The target is bis(5'-nucleosyl)-tetraphosphatase (symmetrical) from an Acholeplasmataceae bacterium.

Target sequence: MKTAEEYKTILWHKYLQSGDRRIIHRYLHSLAVARACEELIDRFSLPVDREKALVAAVLHDYAKFEKPERLLELARQHGVEEKIKKYGPKTWHALLGHYVIMEELGIDDPVILNAVRWHTTGSLEMDLTAEVIFLADFIDDTRLSDVVKEVREAARIDFRKAIAQKIKKKMIDLNNYSQEQIALYNKYSEVQWKS

Starting minibinder sequence: MKSEKMEKFLEKAKKKIKKAKKKLEKKFKALKKSSNKFSNKDKFYDALDEAINEILEELFDEMMPAGFTLDDMLEFQRRLRRYFQ

Predicted starting complex, target first:
Amino acid sequence: MKTAEEYKTILWHKYLQSGDRRIIHRYLHSLAVARACEELIDRFSLPVDREKALVAAVLHDYAKFEKPERLLELARQHGVEEKIKKYGPKTWHALLGHYVIMEELGIDDPVILNAVRWHTTGSLEMDLTAEVIFLADFIDDTRLSDVVKEVREAARIDFRKAIAQKIKKKMIDLNNYSQEQIALYNKYSEVQWKS
Amino acid sequence: MKSEKMEKFLEKAKKKIKKAKKKLEKKFKALKKSSNKFSNKDKFYDALDEAINEILEELFDEMMPAGFTLDDMLEFQRRLRRYFQ
């Protein structure tokens, strides 16, 4: 398995090939997510494979600049087009990103793939590594929002509470109160969701 | 020296972000009168984050040919975070 440092170089070249003008900010974000990932692992002594978590952090947005047409083609090839169309296109790089890194990078490790897949929407299928990336993506050092500040403060004290707070803020912000999202929130929160 | 250039880019970023924040504050005041249900404050901050990201992309495009590394740009973002928080 390549190291997280080796994948940083691979990610940069992937972004350069995209021709997108926004690659620097996105690349720096991935580096900041990897740092947030390390801080969470250390702060809570999380029993995860540290190198796998760092690789997942570096690669979580690998598919960020993929054209929607390619992402839909991948969804068709894997029989999930109807599933992913239930979500806004902003989530497709995450929901389908594991297929992209499998095909282009030869990564077949389920810990890494699961963390990439669920980093935006979350899932009841998240393992601890996926939970770390899910939270790290929201609280990374480069974000300036007061919304992130509240979750970032929670993340210093209570790992699962911080995850619940992220889910709650996304449910409210996107007006998404589906049974799936409520169940996800309730998995991490001491106080159950009431409408 | 690179330190002086860094301070110039930081000041430019601070001005642009303050201006974007004021523009969004006016926009969200008008929106409150028409449809204020939930988390308008959260939507305000999400819009501010998007505006900040656009500002940073423009500045990074200027900083790269000025000799700034990606590590320099990461430190630049951290300093902006500290200033605004």

Every structure and outcome described here is a computed prediction, and none rests on a measurement.

The first mutant combines N53D and Q85D. In the starting binder, N53 on helix 2 hydrogen-bonds to the target's H25, and the C-terminal Q85 to the backbone of the target's L144. The pair is predicted to strengthen binding, and this mutant becomes the parent sequence. D53 keeps its hydrogen bond, while D85 forms a salt bridge with target R152 and a backbone hydrogen bond to target K149. The new charge pair is a plausible source of the gain, though neither substitution is tested alone.

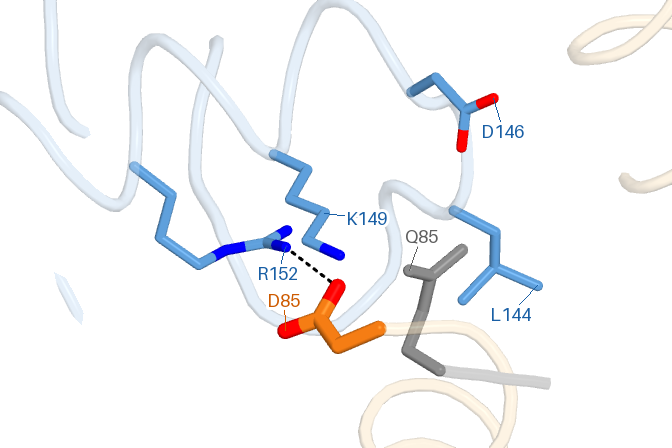
Q85D, with the old side chain in gray, the new one in orange, and target residues L144, D146, K149 and R152 in blue. Only one of the repeated predictions is pictured each time, with dashes for its possible hydrogen bonds; some don't hold up in repeat predictions, and the text doesn't count them.

Y45F removes the hydroxyl from a helix 2 tyrosine that lies against the target's S145, D146 and V147. The mutant scores level with the parent sequence and is not kept. The phenylalanine instead meets target F138, V148, K170 and D173, apparently exchanging one patch for another of similar value.

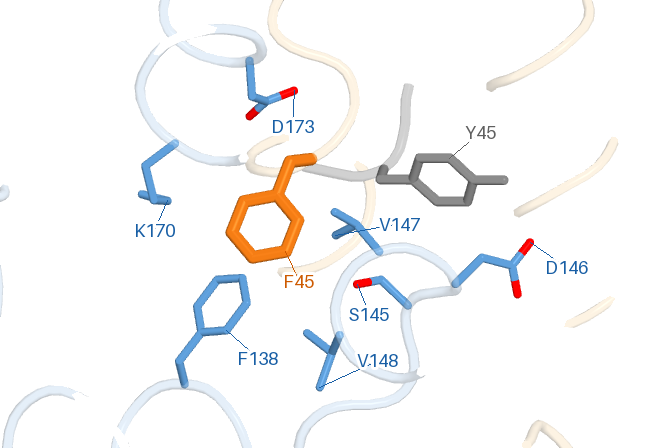
Y45F with target residues F138, S145, D146, V147, V148, K170 and D173.

I17N, K43A, L56M and F84I come together. Binder I17 on helix 1 and F84 on helix 3 only graze the target's L144; on helix 2, K43 has no lasting partner and L56 rests on the target's H25. This mutant scores far below the parent sequence. It cannot be placed reliably on the target, so there are no new contacts to interpret. Putting a polar asparagine at a probably inward-facing position may unsettle the helical bundle, but any of the substitutions could contribute.

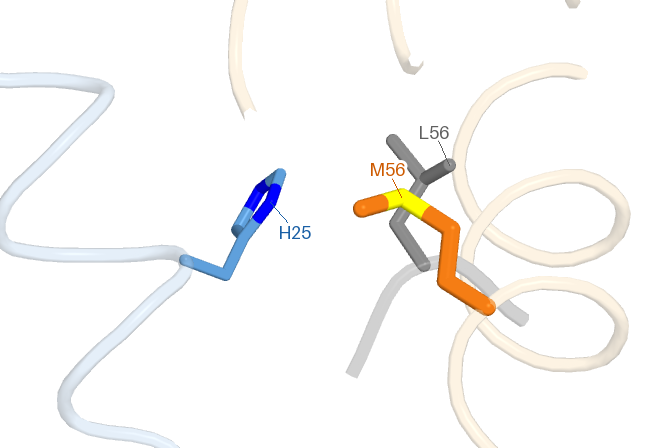
L56M beside target H25, with the mutant laid onto the pose of the parent sequence.

L70F enlarges a helix 3 leucine that sits against the target's Y27 and L28. Predicted binding strengthens greatly, and the substitution is carried forward. F70 retains both neighbors and also reaches target W12. Fuller coverage of this hydrophobic patch may help, although this comparison alone does not show that an aromatic ring is required.

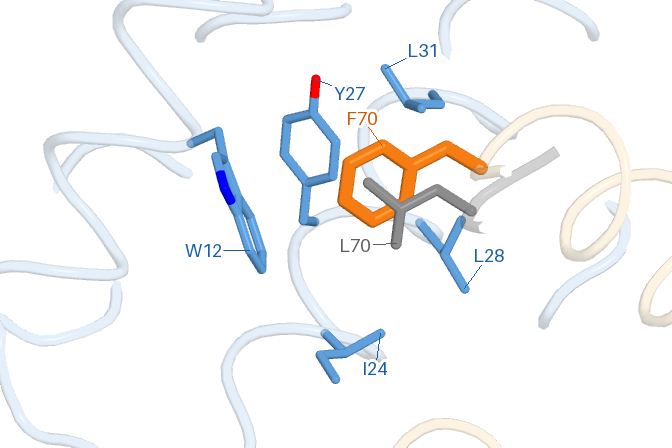
L70F among target residues W12, I24, Y27, L28 and L31.

The next mutant carries E50Q, E75W, Q77N and D85E. In the parent sequence, E50 and D85 form salt bridges with target R22 and R152 respectively, E75 brushes target R35, and Q77 leans on target T142. The combination is predicted to weaken binding and is dropped. Q50 and W75 find no stable partners, N77 stays on T142, and E85 lies along target L144 and K149 without the bridge to R152. The whole binder shifts, pulling its I52 off target L144 and its L56 off target H25. Lost charge pairs and looser packing probably share the blame.

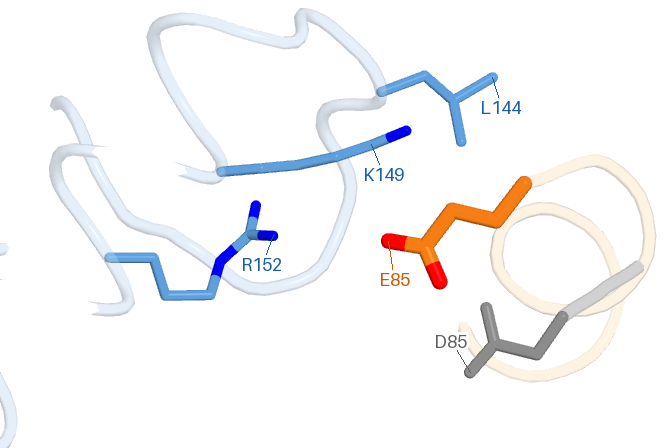
D85E with target L144, K149 and R152, the old binder laid onto the new pose.

L74K and R81P both alter helix 3. L74 nestles against the target's L28, L31 and A32, while R81 makes a salt bridge to target D141 and touches target L144 and R152. The result falls far below the parent sequence, and no trustworthy binding geometry emerges. Either change could be responsible: lysine brings a charge to a hydrophobic surface, and proline, lacking a backbone amide hydrogen, tends to break a helix.

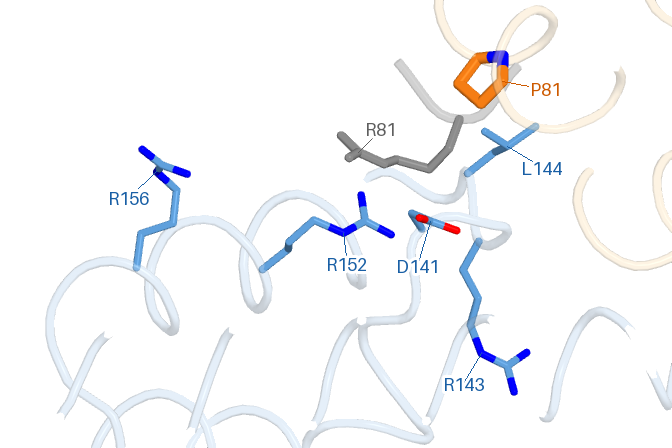
R81P with target residues D141, R143, L144, R152 and R156.

F70V puts a small branched side chain in place of the ring that spans target W12, Y27 and L28. Predicted binding is essentially unchanged, and F70 stays. V70 makes only glancing contact with target L28 and L31. The contacts do not explain why valine matches phenylalanine when leucine does so much worse, and they caution against crediting the earlier gain simply to size or to reaching W12.

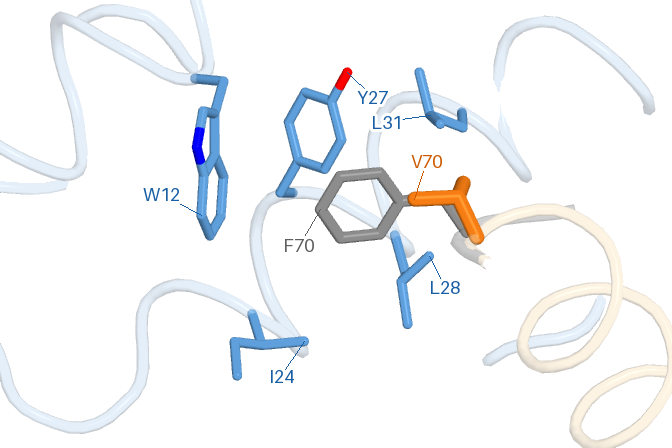
F70V among target residues W12, I24, Y27, L28 and L31.

In the binder loop before helix 2, F38Y adds a hydroxyl to a ring that rests on the target's N175. The mutant scores about the same as the parent sequence, which is retained. Y38 only skims target I172 and D173, and binder E54 loses its salt bridge to target R21, with no evident net cost.

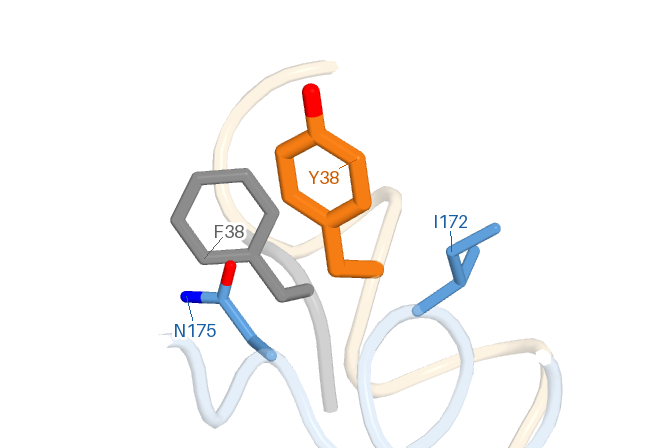
F38Y near target residues I172 and N175.

F38W replaces the same phenylalanine, again starting from its contact with target N175. This is predicted neither to strengthen nor to weaken binding, so F38 remains. The tryptophan covers target I172 as well as N175, which suggests that extra aromatic surface at this loop is worth little.

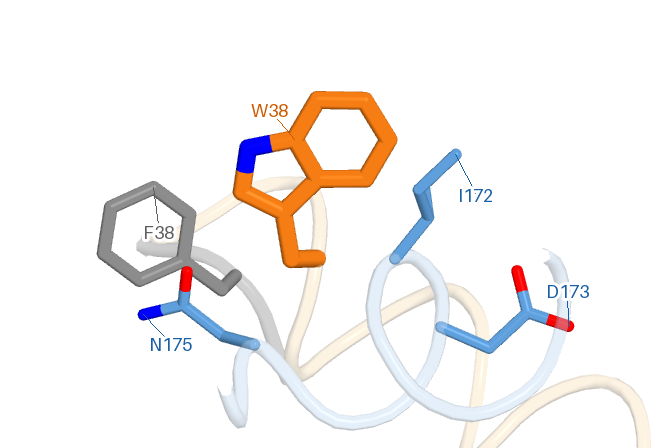
F38W near target residues I172, D173 and N175.

D53Q and F70I change the aspartate that hydrogen-bonds to target H25 and the ring lying on target W12, Y27 and L28. Together they score on a par with the parent sequence, and neither is adopted. Q53 touches H25 without the hydrogen bond, and I70 holds Y27 and L28 but not W12. Unless the effects cancel, both positions have some latitude, which for position 70 agrees with the valine result.

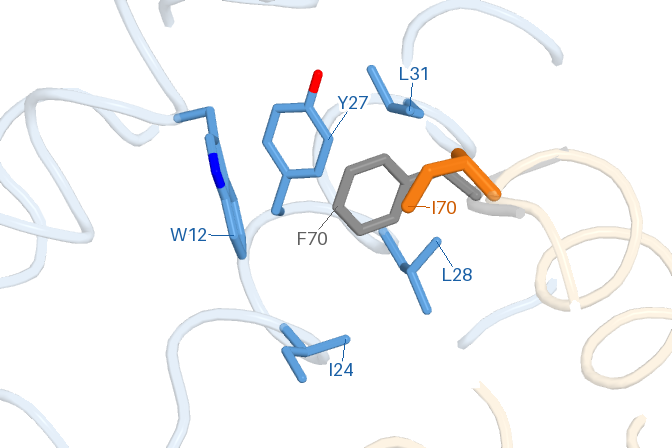
F70I among target residues W12, I24, Y27, L28 and L31.

R78H changes a helix 3 arginine in mixed surroundings: it forms salt bridges with the target's E39 and D141 but also presses against the target's positively charged R35. The prediction shows no real change, and the parent sequence stands. H78 hydrogen-bonds to D141, which binder Q77 now touches too. Relief from charge repulsion may roughly offset the lost salt bridges.

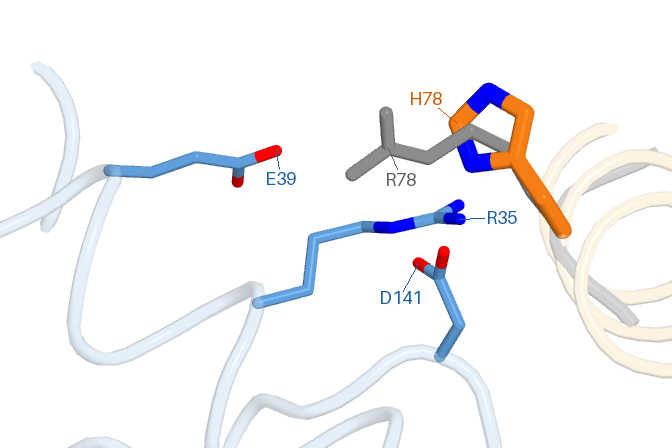
R78H with target residues R35, E39 and D141.

Another mutant combines E54F, E57D, R78I and F84M. Binder E54 pairs with the target's R21 and R22, and E57 hydrogen-bonds to the backbone of target I23, I24 and H25. On helix 3, R78 bridges to target E39 and D141, and F84 lightly touches target L144 and K149. The mutant scores below the parent sequence. F54 hardly reaches R21, and D57 lies against R22 without the backbone hydrogen bonds; I78 contacts D141 and M84 contacts L144. Binder E50 and D85 also lose their salt bridges. Aspartate may be too short to reach the target backbone, but its effect cannot be separated from the rest.

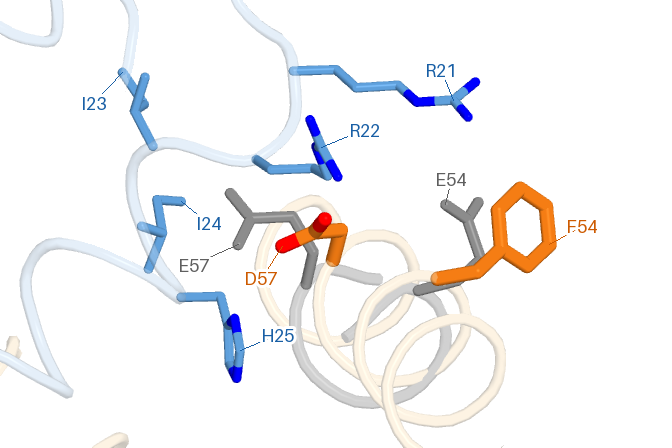
E57D and E54F with target residues R21, R22, I23, I24 and H25.

F70R and L74I replace the helix 3 residues that between them cover the target's W12, Y27, L28, L31 and A32. They are predicted to weaken binding severely. R70 is left touching L31, I74 meets target R35 instead of the hydrophobic patch, and binder E54 loses its bridges to target R21 and R22. A charge on this nonpolar surface is a likely cause, although isoleucine's different branching could also spoil the fit.

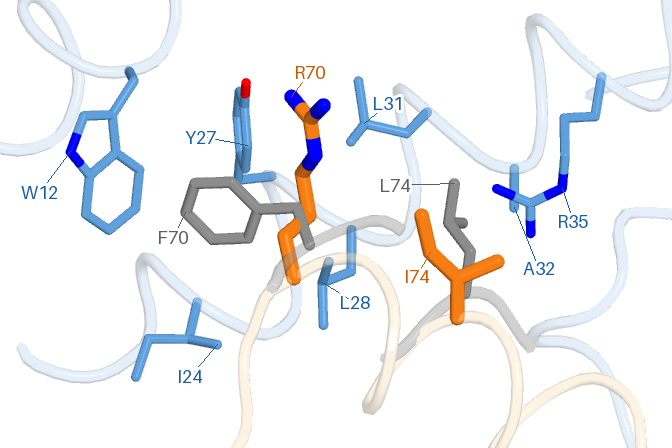
F70R and L74I with target residues W12, I24, Y27, L28, L31, A32 and R35.

K41D and E54D alter salt-bridging residues on helix 2, where K41 pairs with target D173 and E54 with target R21 and R22. The mutant comes out even with the parent sequence and is set aside. Neither aspartate keeps a persistent contact with the target. These bridges therefore seem dispensable, as is common when water competes for exposed charges.

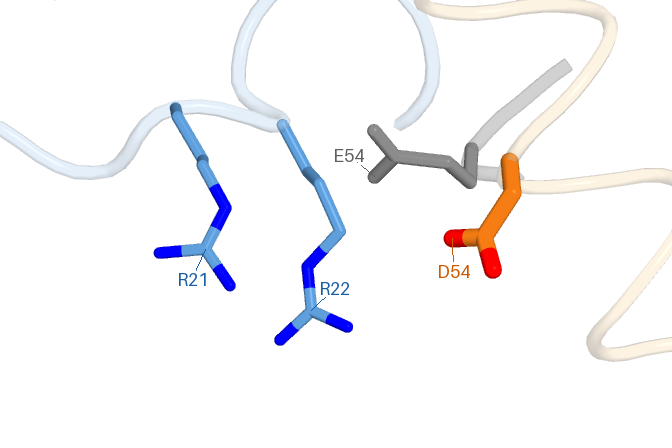
E54D near target residues R21 and R22.

E57Q neutralizes the glutamate that hydrogen-bonds to the backbone of target I23, I24 and H25, while preserving its length. It scores above the parent sequence and is carried forward. Q57 bonds to the backbone of target R21, I24 and H25, and both it and binder D53 gain packing against H25. An amide can donate hydrogen bonds as well as accept them, so it probably suits a stretch of backbone that offers both carbonyl and NH groups.

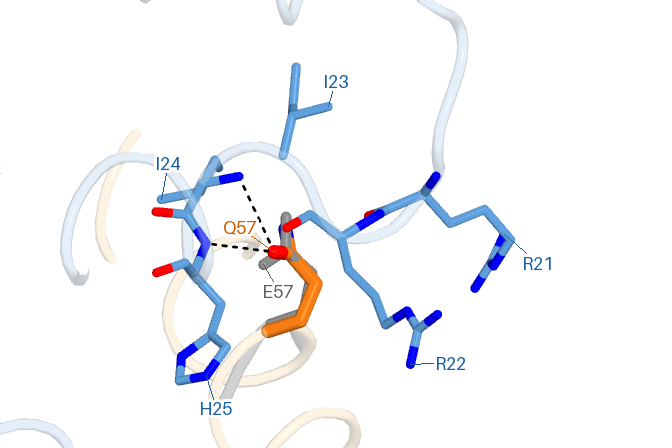
E57Q with target residues R21, R22, I23, I24 and H25.

E50D, F60G, R78H and R81S are made together. On helix 2, E50 pairs with target R22, and F60 covers target I24, H25 and L28. On helix 3, R78 and R81 both bridge to target D141, but lie close to the target's R35 and R152 respectively. The set is predicted to strengthen binding and is kept. D50 preserves its salt bridge, while G60 has only faint contact with I24. H78 and S81 both hydrogen-bond to D141, and S81 also bonds to R152. Elsewhere, binder D53 gains a salt bridge to target R26, and binder L48 and I52 settle against target S145. Replacing repulsion between arginines with hydrogen bonds may outweigh the lost ring, but R78H alone is neutral in an earlier parent sequence, and the other substitutions are never isolated.

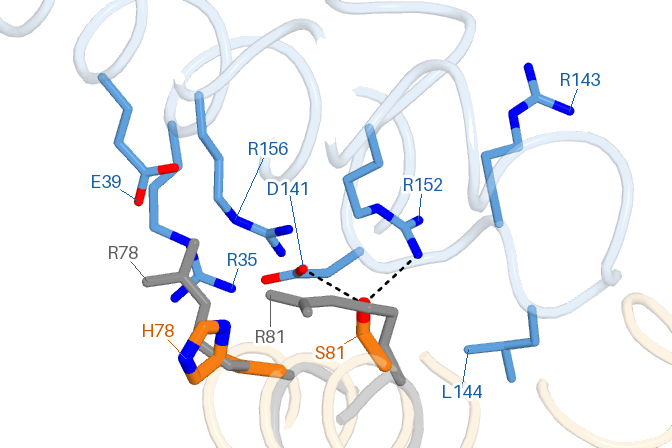
R81S and R78H with target residues R35, E39, D141, R143, L144, R152 and R156.

This mutant is the best design overall. It carries E50D, N53D, E57Q, F60G, L70F, R78H, R81S and Q85D, scores far above the starting binder, and has a confidently predicted interface.

Final sequence: MKSEKMEKFLEKAKKKIKKAKKKLEKKFKALKKSSNKFSNKDKFYDALDDAIDEILQELGDEMMPAGFTFDDMLEFQHRLSRYFD

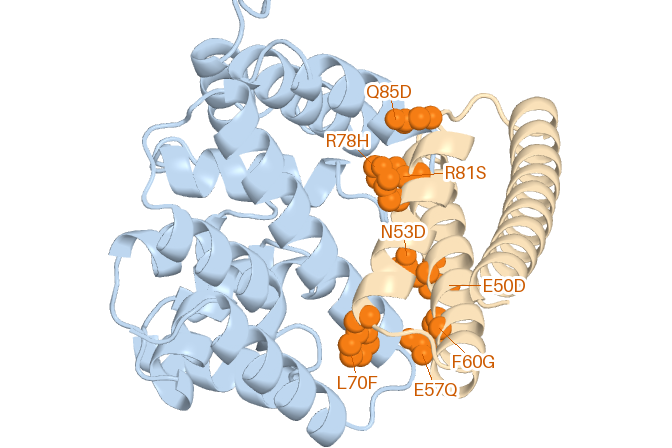
The whole final complex, with the target in pale blue, the binder in pale orange, and side chains that differ from the start as orange spheres.

Taken together, the predictions favor a binder that lays hydrophobic helix 3 residues over the target's W12, Y27, L28, L31 and A32. Phenylalanine at binder position 70 does much better than leucine, although valine, and isoleucine in a double mutant, keep pace with it. Binder M73 and L74 complete that patch, while I52, L56 and L80 gather around the target's L144.

Among polar contacts, the clearest predicted preference is for glutamine at binder position 57, reaching the target backbone between R21 and H25. With support only from combined substitutions, the predictions also favor aspartate at 53 beside target H25 and R26, aspartate at 85 facing target R152 and R156, and smaller hydrogen-bonding residues, histidine at 78 and serine at 81, around target D141.

Aromatic swaps at binder positions 38 and 45 bring no predicted benefit, and the salt bridges from 41 and 54 appear optional. The changes to avoid, each seen only alongside other substitutions, are a positive charge at 70 or 74, a proline within helix 3, a shortened side chain at 57, a lengthened acid at 85, and polar replacements in the binder's probable core.